# A helical minibinder against Acb1

The surface this binder covers on Acb1, a viral anti-CBASS protein, is formed by two helical stretches and their adjoining loops. Leucine, isoleucine, valine and alanine make up a hydrophobic patch, with charged side chains and exposed backbone around it. A 68-residue minibinder lays two helices against this surface. All structures and binding effects described here come from computation, and none has been measured.

Target sequence: MAGKGFACLTLDIEQAKEIHKIFKIAGIECLTPTKFHVTVMQDESNPDIDILVNDATYTATITGVERLGKPGGEWEAIVLLLKSPEIENRHKELKNAGFNHKFPDYTCHMSIVYKPKDTDLDLIELVFKLGVLPEELTFGNEYMETST

Starting binder: MSSEELRRKLRKLRAEIRITERFIPAAKTEMVEDPASIEKEARKLPRFHRILAALIREYRRVKAELNQ

Computed backbone of the complex, before any changes:
């Protein structure tokens, strides 16, 4: 299958279910567990680039919470910021293989909610500060996704 | 700070207090059975209590300011 504009990693399903439950307790209507992921490469200019996806697993730690996208926009999101030398190395591998990341810098993050409510940022920040989220996240099942 | 702003802040603090209380270990203890995990969750108790105390202290401060 040719490249589709996104190379992504899936969050471990048990951690995804745990994170979903935690945010539900906080009153946040977050993404369903199967939709938690990290984008490793976004290259919309080369949709036909073929990569050999691998079965590797990667670890990441949560370093913060941030709002992304234009306020009120279709892609406005609140994300967990992540640190993962392993995922950053995979991004670099894909760049060296010929992919052109849409943005000049790569920031590893995982979206929690799109089109957030006014209170969602504060509540997600509280959840992070409370220390109830898993200390180390596991990602794998690399896949390609179309950006349409 | 105006009275409207102070009342809004009180509502936010009350919500944060309620949510923090939902995570207090009685609920999490039901989810964790092995000794290492129990000890790890118990070490989180001072953090929850510090955050809760800080929220309650700020709530009282803002309420006092509103009543002046």
């Amino acid at each position: 299958m040719a490249g589709k504009g996104f190379a992504c990693l899936t969050l471990d399903i048990e951690q995804a279910k745990e994170i979903h439950k935690i945010f539900k307790i906080a009153g946040i209507e977050c993404l369903t567990p199967t939709k938690f992921h990290v984008t490793v490469m976004q290259d919309e200019s080369n949709p036909d680039i073929d990569i050999l996806v691998n079965d590797a697993t990667y670890t990441a730690t949560i370093t913060g919470v941030e709002r992304l996208g234009k306020p009120g926009g279709e892609w406005e999101a609140i994300v967990l910021l992540l640190k993962s030398p392993e995922i950053e190395n995979r991004h670099k591998e894909l760049k060296n293989a010929g992919f052109n990341h849409k943005f000049p810098d790569y920031t590893c993050h995982m979206s929690i909610v799109y089109k957030p409510k006014d209170t969602d940022l504060d509540l997600i920040e509280l959840v992070f500060k409370l220390g109830v989220l898993p200390e180390e996240l596991t990602f794998g099942n690399e896949y390609m996704e179309t950006s349409t | 700070m105006s009275s409207e702003e102070l009342r809004r802040k009180l509502r936010k603090l009350r919500a944060e207090i309620r949510i923090t209380e939902r995570f207090i270990p009685a609920a999490k203890t039901e989810m964790v059975e092995d000794p290492a995990s129990i000890e790890k969750e118990a070490r989180k108790l001072p953090r929850f209590h510090r955050i809760l105390a800080a929220l309650i202290r700020e709530y009282r401060r803002v309420k006092a300011e509103l009543n002046q």

At the start, the binder's helix 1 brings Lys12, Glu16, Ile19, Arg22 and Phe23 to the interface, and helix 2 brings Lys40, Lys44, Arg47, Phe48 and Ile51. Each mutant carries one or two swaps in the binder and is compared with the parent sequence, meaning the best design up to that point.

## Helix 2 and the rim of the patch

For this binder, changing Phe48 to His together with Lys63 to Arg is predicted to be binding-neutral. Phe48 lies against the target's Leu130 and Val132, whereas histidine reaches only Leu130, and the binder's Arg47 loses its hydrogen bond to the Leu130 backbone. Position 63 makes no lasting contact either way. A smaller, more polar ring seems an adequate substitute, but the parent sequence stays.

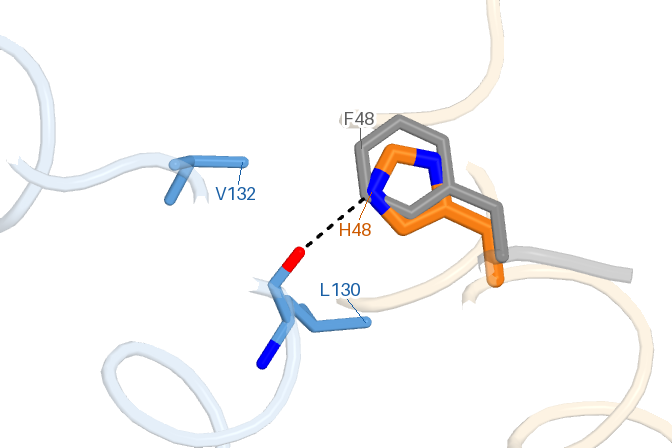
Phe48 to His beside the target's Leu130 and Val132, with the old side chain in gray, the new one in orange and target residues in blue. Only one of the repeated predictions is pictured each time, with dashes for its possible hydrogen bonds; the text goes by what most predictions agree on, which may be fewer bonds.

Judged against the parent sequence, Lys12 to Glu confers diminished predicted binding. Lys12 rests on the target's Asp122 and forms a salt bridge with it, while the mutant cannot be placed reliably on the target. Repulsion between two neighboring carboxylates is a likely cause, and the lysine stays.

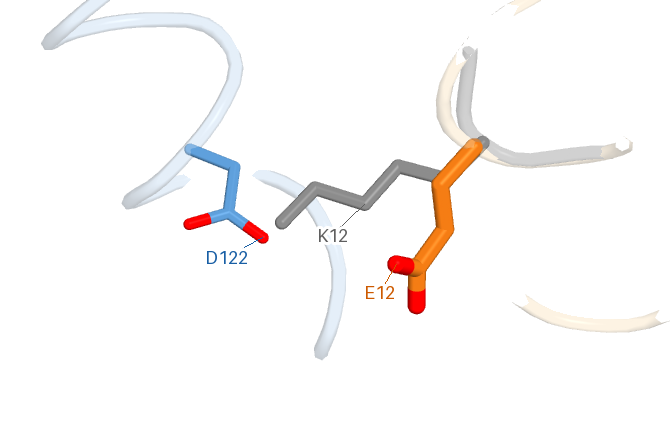
Lys12 to Glu near the target's Asp122, with the mutant laid onto the earlier design's pose.

The prediction for Lys44 to Tyr is impaired binding. The lysine donates a hydrogen bond to the backbone of the target's Gly131, in a loop. With tyrosine, no dependable arrangement of the complex emerges. A rigid ring may fit poorly where a flexible chain could reach the backbone, and the swap is dropped.

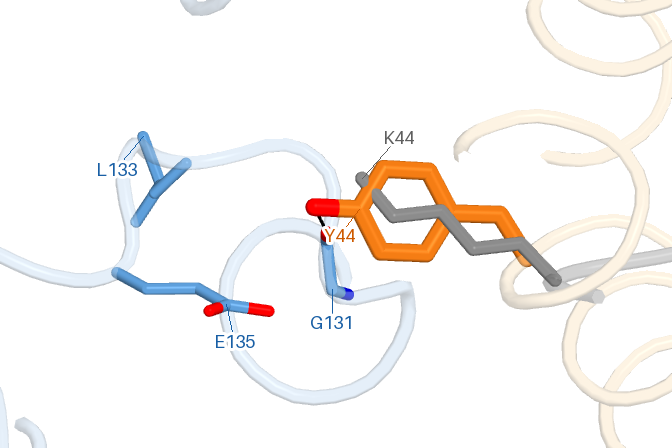
Lys44 to Tyr, shown with the target's Gly131, Leu133 and Glu135.

Leu55 to Lys gives a far better binder in the model. The leucine on helix 2 has no lasting contact with the target, and the lysine only grazes the target's Leu126. Elsewhere, the binder's Phe23 gains contact with the target's Ala26, while Arg47 loses its hydrogen bond to the target's Leu130 backbone. These small changes do not explain so large a gain. This mutant becomes the parent sequence.

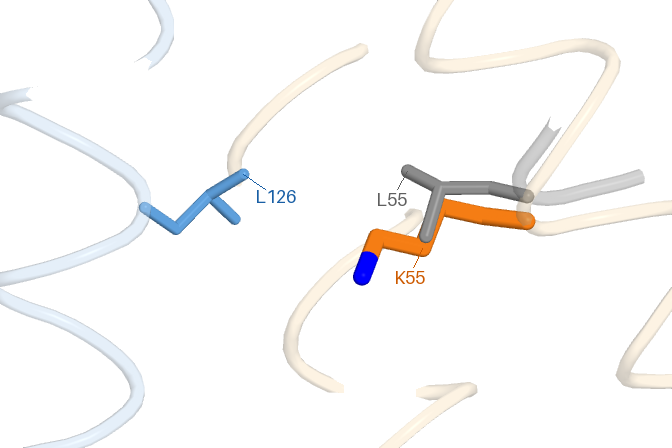
Leu55 to Lys next to the target's Leu126.

For this binder, Lys63 to Arg alone is computed to be binding-neutral. Neither side chain engages the target, and both are positively charged, so the interface has little reason to respond. The parent sequence is unchanged.

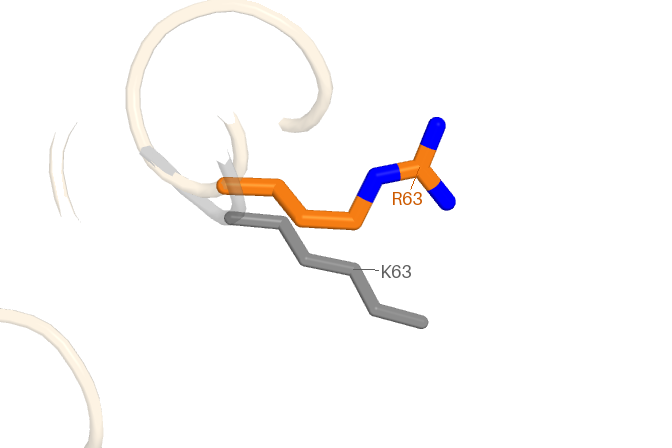
Lys63 to Arg, with no target residue close enough to be drawn.

## Helix 1 and the outlying end of helix 2

Relative to the parent sequence, Ile19 to Val with Lys63 to Arg confers improved predicted binding. Valine keeps isoleucine's contacts with the target's Ala26, Leu123 and Leu126, and the binder's Phe23 now also reaches the target's Val127. Arg63 remains away from the interface and made no difference alone, so valine is the probable source of the gain. Removing one carbon may let the helix settle more snugly. Both swaps are carried forward.

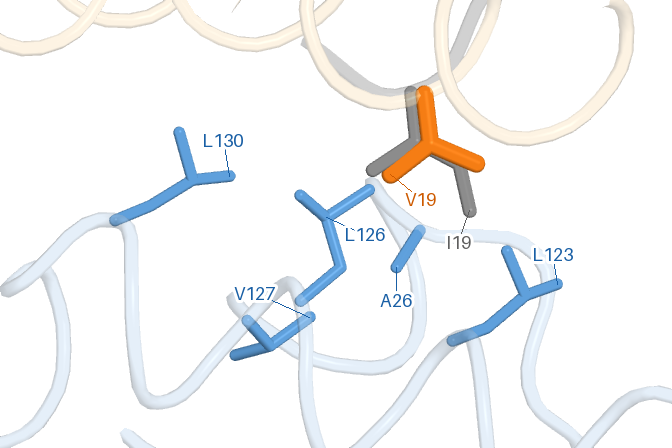
Ile19 to Val among the target's Ala26, Leu123, Leu126, Val127 and Leu130.

The model's result for Ala15 to Phe with Glu16 to Trp is severely impaired binding. Ala15 only brushes the target's Leu123, whereas phenylalanine covers Thr119 and Leu123. Tryptophan adds the target's Asp122 to the Leu126 contact that glutamate made. The binder's Arg22 and Arg47 gain hydrogen bonds to the target backbone, but its Phe23 loses the target's Val127. More contact need not mean a better fit: two adjacent large rings may crowd the interface. Neither is kept.

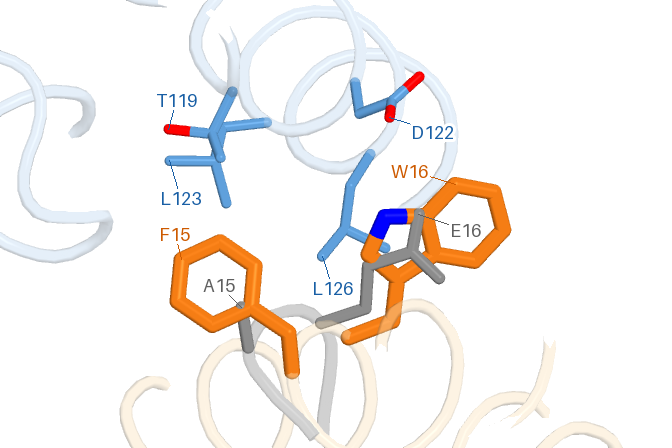
Ala15 to Phe and Glu16 to Trp facing the target's Thr119, Asp122, Leu123 and Leu126.

Leu66 to Tyr brings essentially no change in predicted binding. This position, near the end of helix 2, stays clear of the target with either residue. The binder's Glu16 now lies close to the like-charged Asp122 of the target, without evident cost. Leucine is retained.

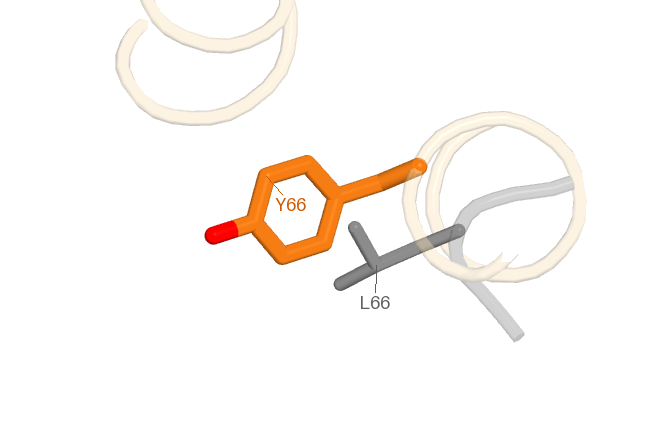
Leu66 to Tyr, with no target residue near enough to appear.

For this binder, Lys12 to Met with Glu16 to Met is predicted to help binding. Met12 gives up the salt bridge but lies against the target's Thr119 and Asp122, while Met16 covers Asp122 and Leu126. The binder's Val19 loses the target's Leu123, and its Phe23 loses Val127. Flexible, uncharged chains may mold well to this rim, and removing Glu16 takes an acid away from Asp122. The two effects cannot be separated, but the salt bridge is evidently dispensable here. Both methionines enter the parent sequence.

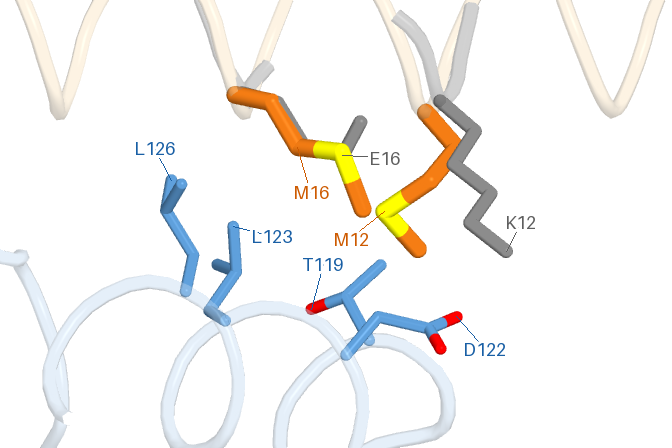
Lys12 to Met and Glu16 to Met along the target's Thr119, Asp122, Leu123 and Leu126.

## Around the target's Ile25, Leu123 and Leu130

Judged against the parent sequence, Phe23 to Asp with Arg47 to Trp confers greatly diminished predicted binding. Phe23 spans the target's Ile22, Ile25, Ala26, Leu130 and Val132, and Arg47 leans on Leu130. The mutant has no trustworthy bound arrangement. Burying a carboxylate among hydrophobic side chains should be costly, though the tryptophan may contribute too. Both swaps are discarded.

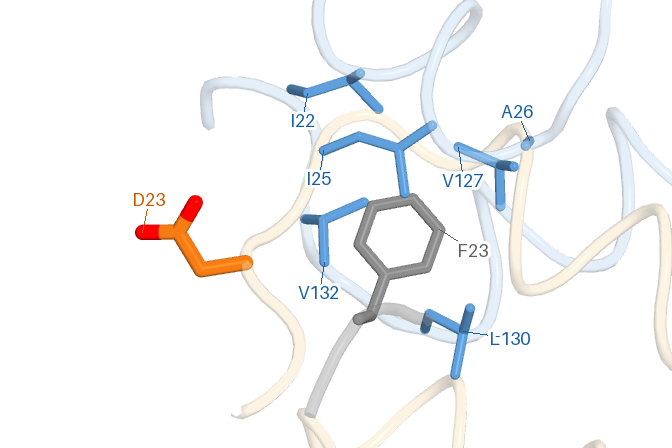
Phe23 to Asp amid the target's Ile22, Ile25, Ala26, Val127, Leu130 and Val132, with the mutant laid onto the earlier design's pose.

For Ala15 to Gln with the binder's Ala26 to Gly, the prediction is strongly impaired binding. Glutamine makes fuller contact with the target's Leu123, as does the binder's Met12, while glycine gives up alanine's light touch on the target's Ile25. A polar amide against leucine could be unfavorable, and glycine tends to destabilize helices. Either could be responsible, and both alanines stay.

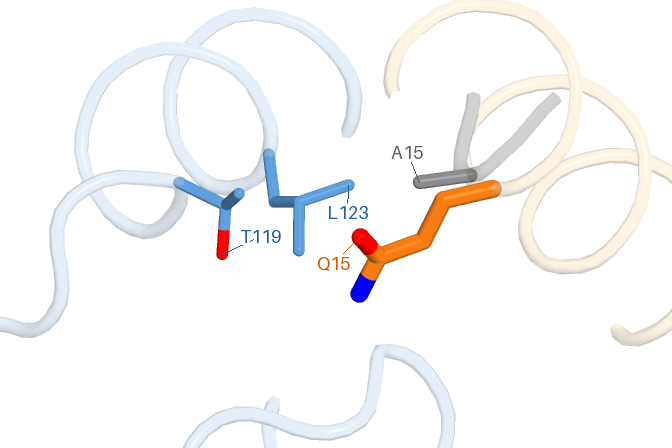
Ala15 to Gln near the target's Thr119 and Leu123.

Arg47 to Lys with Ile51 to Lys makes a worse binder by prediction. Both positions still contact the target's Leu130, and Lys47 adds a hydrogen bond to the backbone of the target's Lys129. Lys51, however, puts a charged side chain where a hydrophobic one met leucine. That may outweigh the new bond, although neither swap is tested alone. The parent sequence stands.

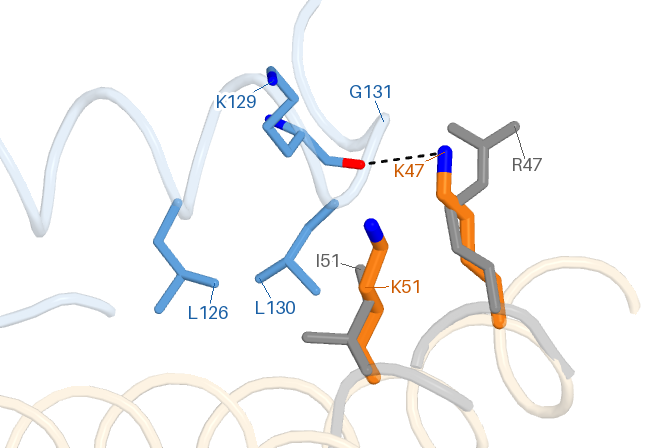
Arg47 to Lys and Ile51 to Lys beside the target's Leu126, Lys129, Leu130 and Gly131.

## The hydrophobic patch and its flanks

For this binder, Met16 to Trp is expected to hinder binding severely. Methionine touches the target's Asp122 and Leu126, whereas tryptophan keeps only Leu126. This single swap suggests that the broad, rigid ring is a poor match for the site, and that it contributed to the earlier loss alongside Phe15. Methionine stays.

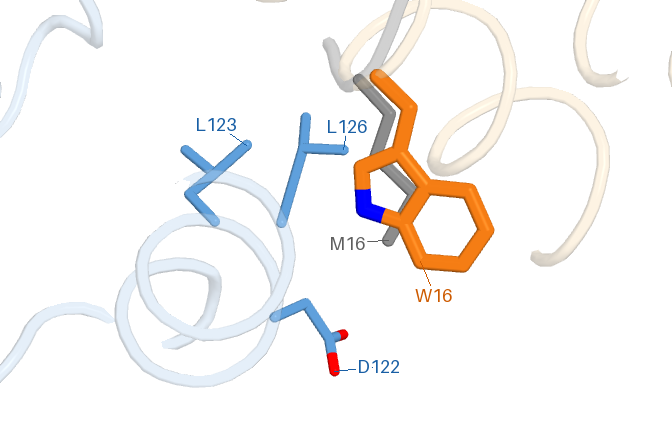
Met16 to Trp opposite the target's Asp122, Leu123 and Leu126.

Compared with the parent sequence, Phe23 to Ile with Ile51 to Leu confers much weaker predicted binding. The original residues both contact the target's Leu130, and Phe23 also reaches across to Ile22 and Ile25. The mutant finds no convincing position on the target. Both replacements are hydrophobic, so shape is the likely problem, perhaps because isoleucine cannot span what a phenyl ring does. Leu51 may share the responsibility, and neither is kept.

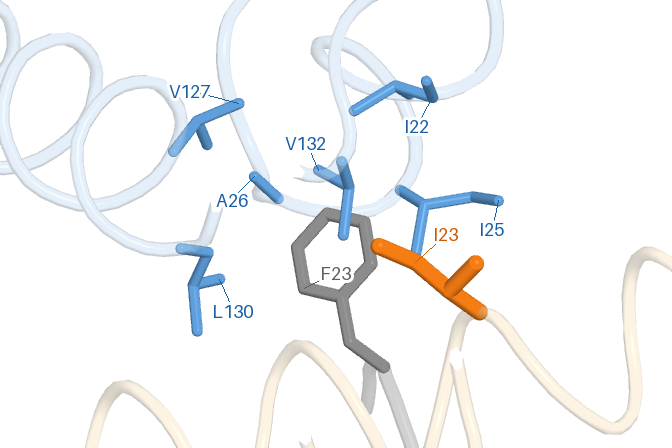
Phe23 to Ile, shown with the target's Ile22, Ile25, Ala26, Val127, Leu130 and Val132.

The computed result for Lys55 to Ile is heavily impaired binding. Lysine just skims the target's Leu126, yet with isoleucine the placement of the whole binder becomes uncertain. Since leucine also fares much worse than lysine here, the position seems to prefer a flexible, charged side chain to a branched hydrophobic one, for reasons the contacts do not reveal. Lysine is retained.

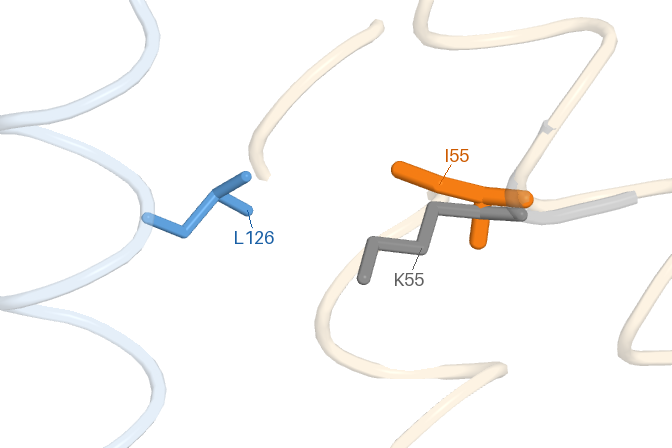
Lys55 to Ile near the target's Leu126.

Glu30 to Val yields a far worse binder in the model. The glutamate on helix 1 lightly touches the target's Lys21, and valine makes no lasting contact. Losing an attraction between opposite charges may matter, as may valine's low helix propensity, but so faint a contact hardly accounts for the size of the drop. Glutamate stays.

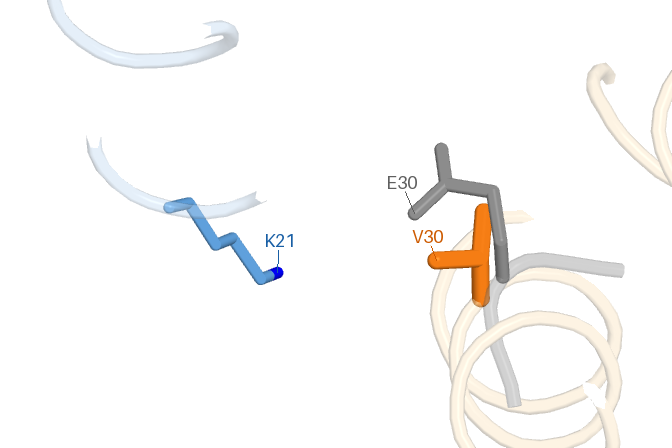
Glu30 to Val near the target's Lys21.

For this binder, Phe23 to Leu with Glu30 to Met is predicted to hinder binding greatly. Leucine keeps the target's Ile22, Ile25 and Val132 but loses Ala26 and Leu130, while Met30, like glutamate, only grazes Lys21. The binder also shifts. Its Met16 and Val19 move onto the target's Leu130, its Lys44 pairs with the target's Glu18, and its methionines let go of Thr119 and Asp122. A smaller residue at 23 may anchor the helix less well, though the lost charge at 30 could also matter. Both swaps are dropped.

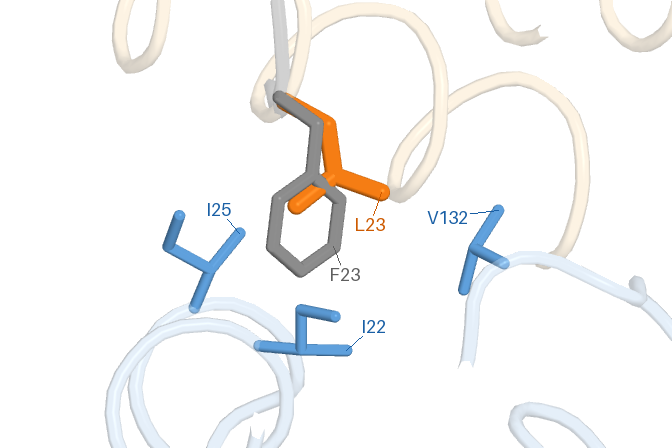
Phe23 to Leu beside the target's Ile22, Ile25 and Val132, with the old binder laid onto the new pose.

Judged against the parent sequence, Thr20 to Trp confers sharply diminished predicted binding. Threonine sits in glancing contact with the target's Leu126 and Leu130, and with tryptophan the model settles on no reliable complex. There is probably too little room for so large a side chain, and threonine stays.

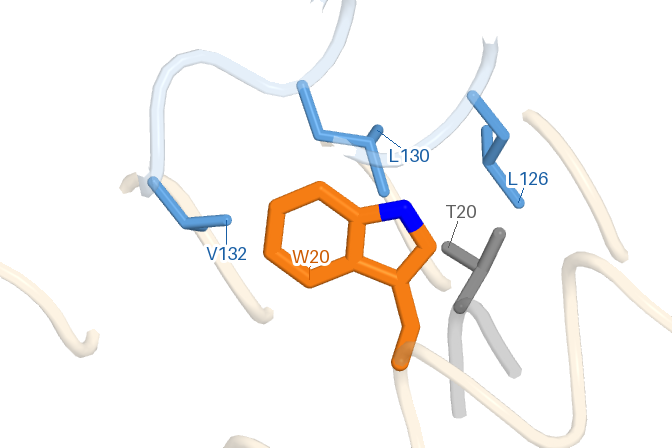
Thr20 to Trp facing the target's Leu126, Leu130 and Val132.

The prediction for Phe48 to Gln is greatly impaired binding. Glutamine still touches the target's Leu130 and hydrogen-bonds to its backbone, but loses Val132. Elsewhere, the binder's Met12 and Thr20 gain contact with the target's Leu123 and Leu130, respectively, and its Arg47 bonds to the target's Lys129 backbone. Histidine also lost Val132 and was tolerated in an earlier parent sequence, so the flat ring may matter more than that one contact. Phenylalanine is kept.

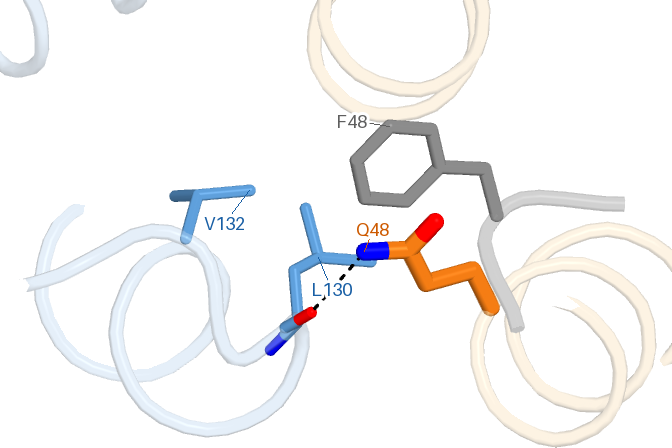
Phe48 to Gln beside the target's Leu130 and Val132.

## What this surface asks of a binder

The best design overall is the mutant that introduced the two methionines. It carries Lys12 to Met, Glu16 to Met, Ile19 to Val, Leu55 to Lys and Lys63 to Arg. Its interface is modelled with confidence, and it is predicted to bind far better than the starting design.

Final binder: MSSEELRRKLRMLRAMIRVTERFIPAAKTEMVEDPASIEKEARKLPRFHRILAAKIREYRRVRAELNQ

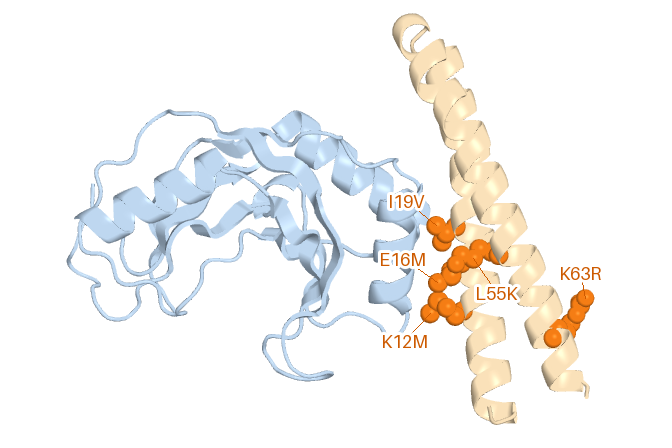
The whole final complex, with the target in pale blue, the binder in pale orange and side chains that differ from the start as orange spheres.

The predictions favor a hydrophobic center of closely matched shape. The binder's Phe23 bridges the target's two helical stretches, and every mutant replacing it fares far worse, although each carries a second swap. Beside it, Val19 suits the target's Ala26 and Leu126, and Arg22 hydrogen-bonds to the backbone of the target's Ile25. From helix 2, Arg47, Phe48 and Ile51 surround the target's Leu130, with a ring apparently preferred at 48 and a hydrophobic side chain at 51.

At the rim, the predictions favor flexible methionines at binder positions 12 and 16 over the original charged pair. They also favor keeping small residues at 15 and 20, glutamate at 30, and lysine at 44 and 55, while the swaps tried at 63 and 66 matter little. They argue against an acid at 12 facing the target's Asp122, tryptophan at 16 or 20, branched hydrophobic residues at 55, and trading hydrophobic packing on the target's Leu130 for an extra hydrogen bond.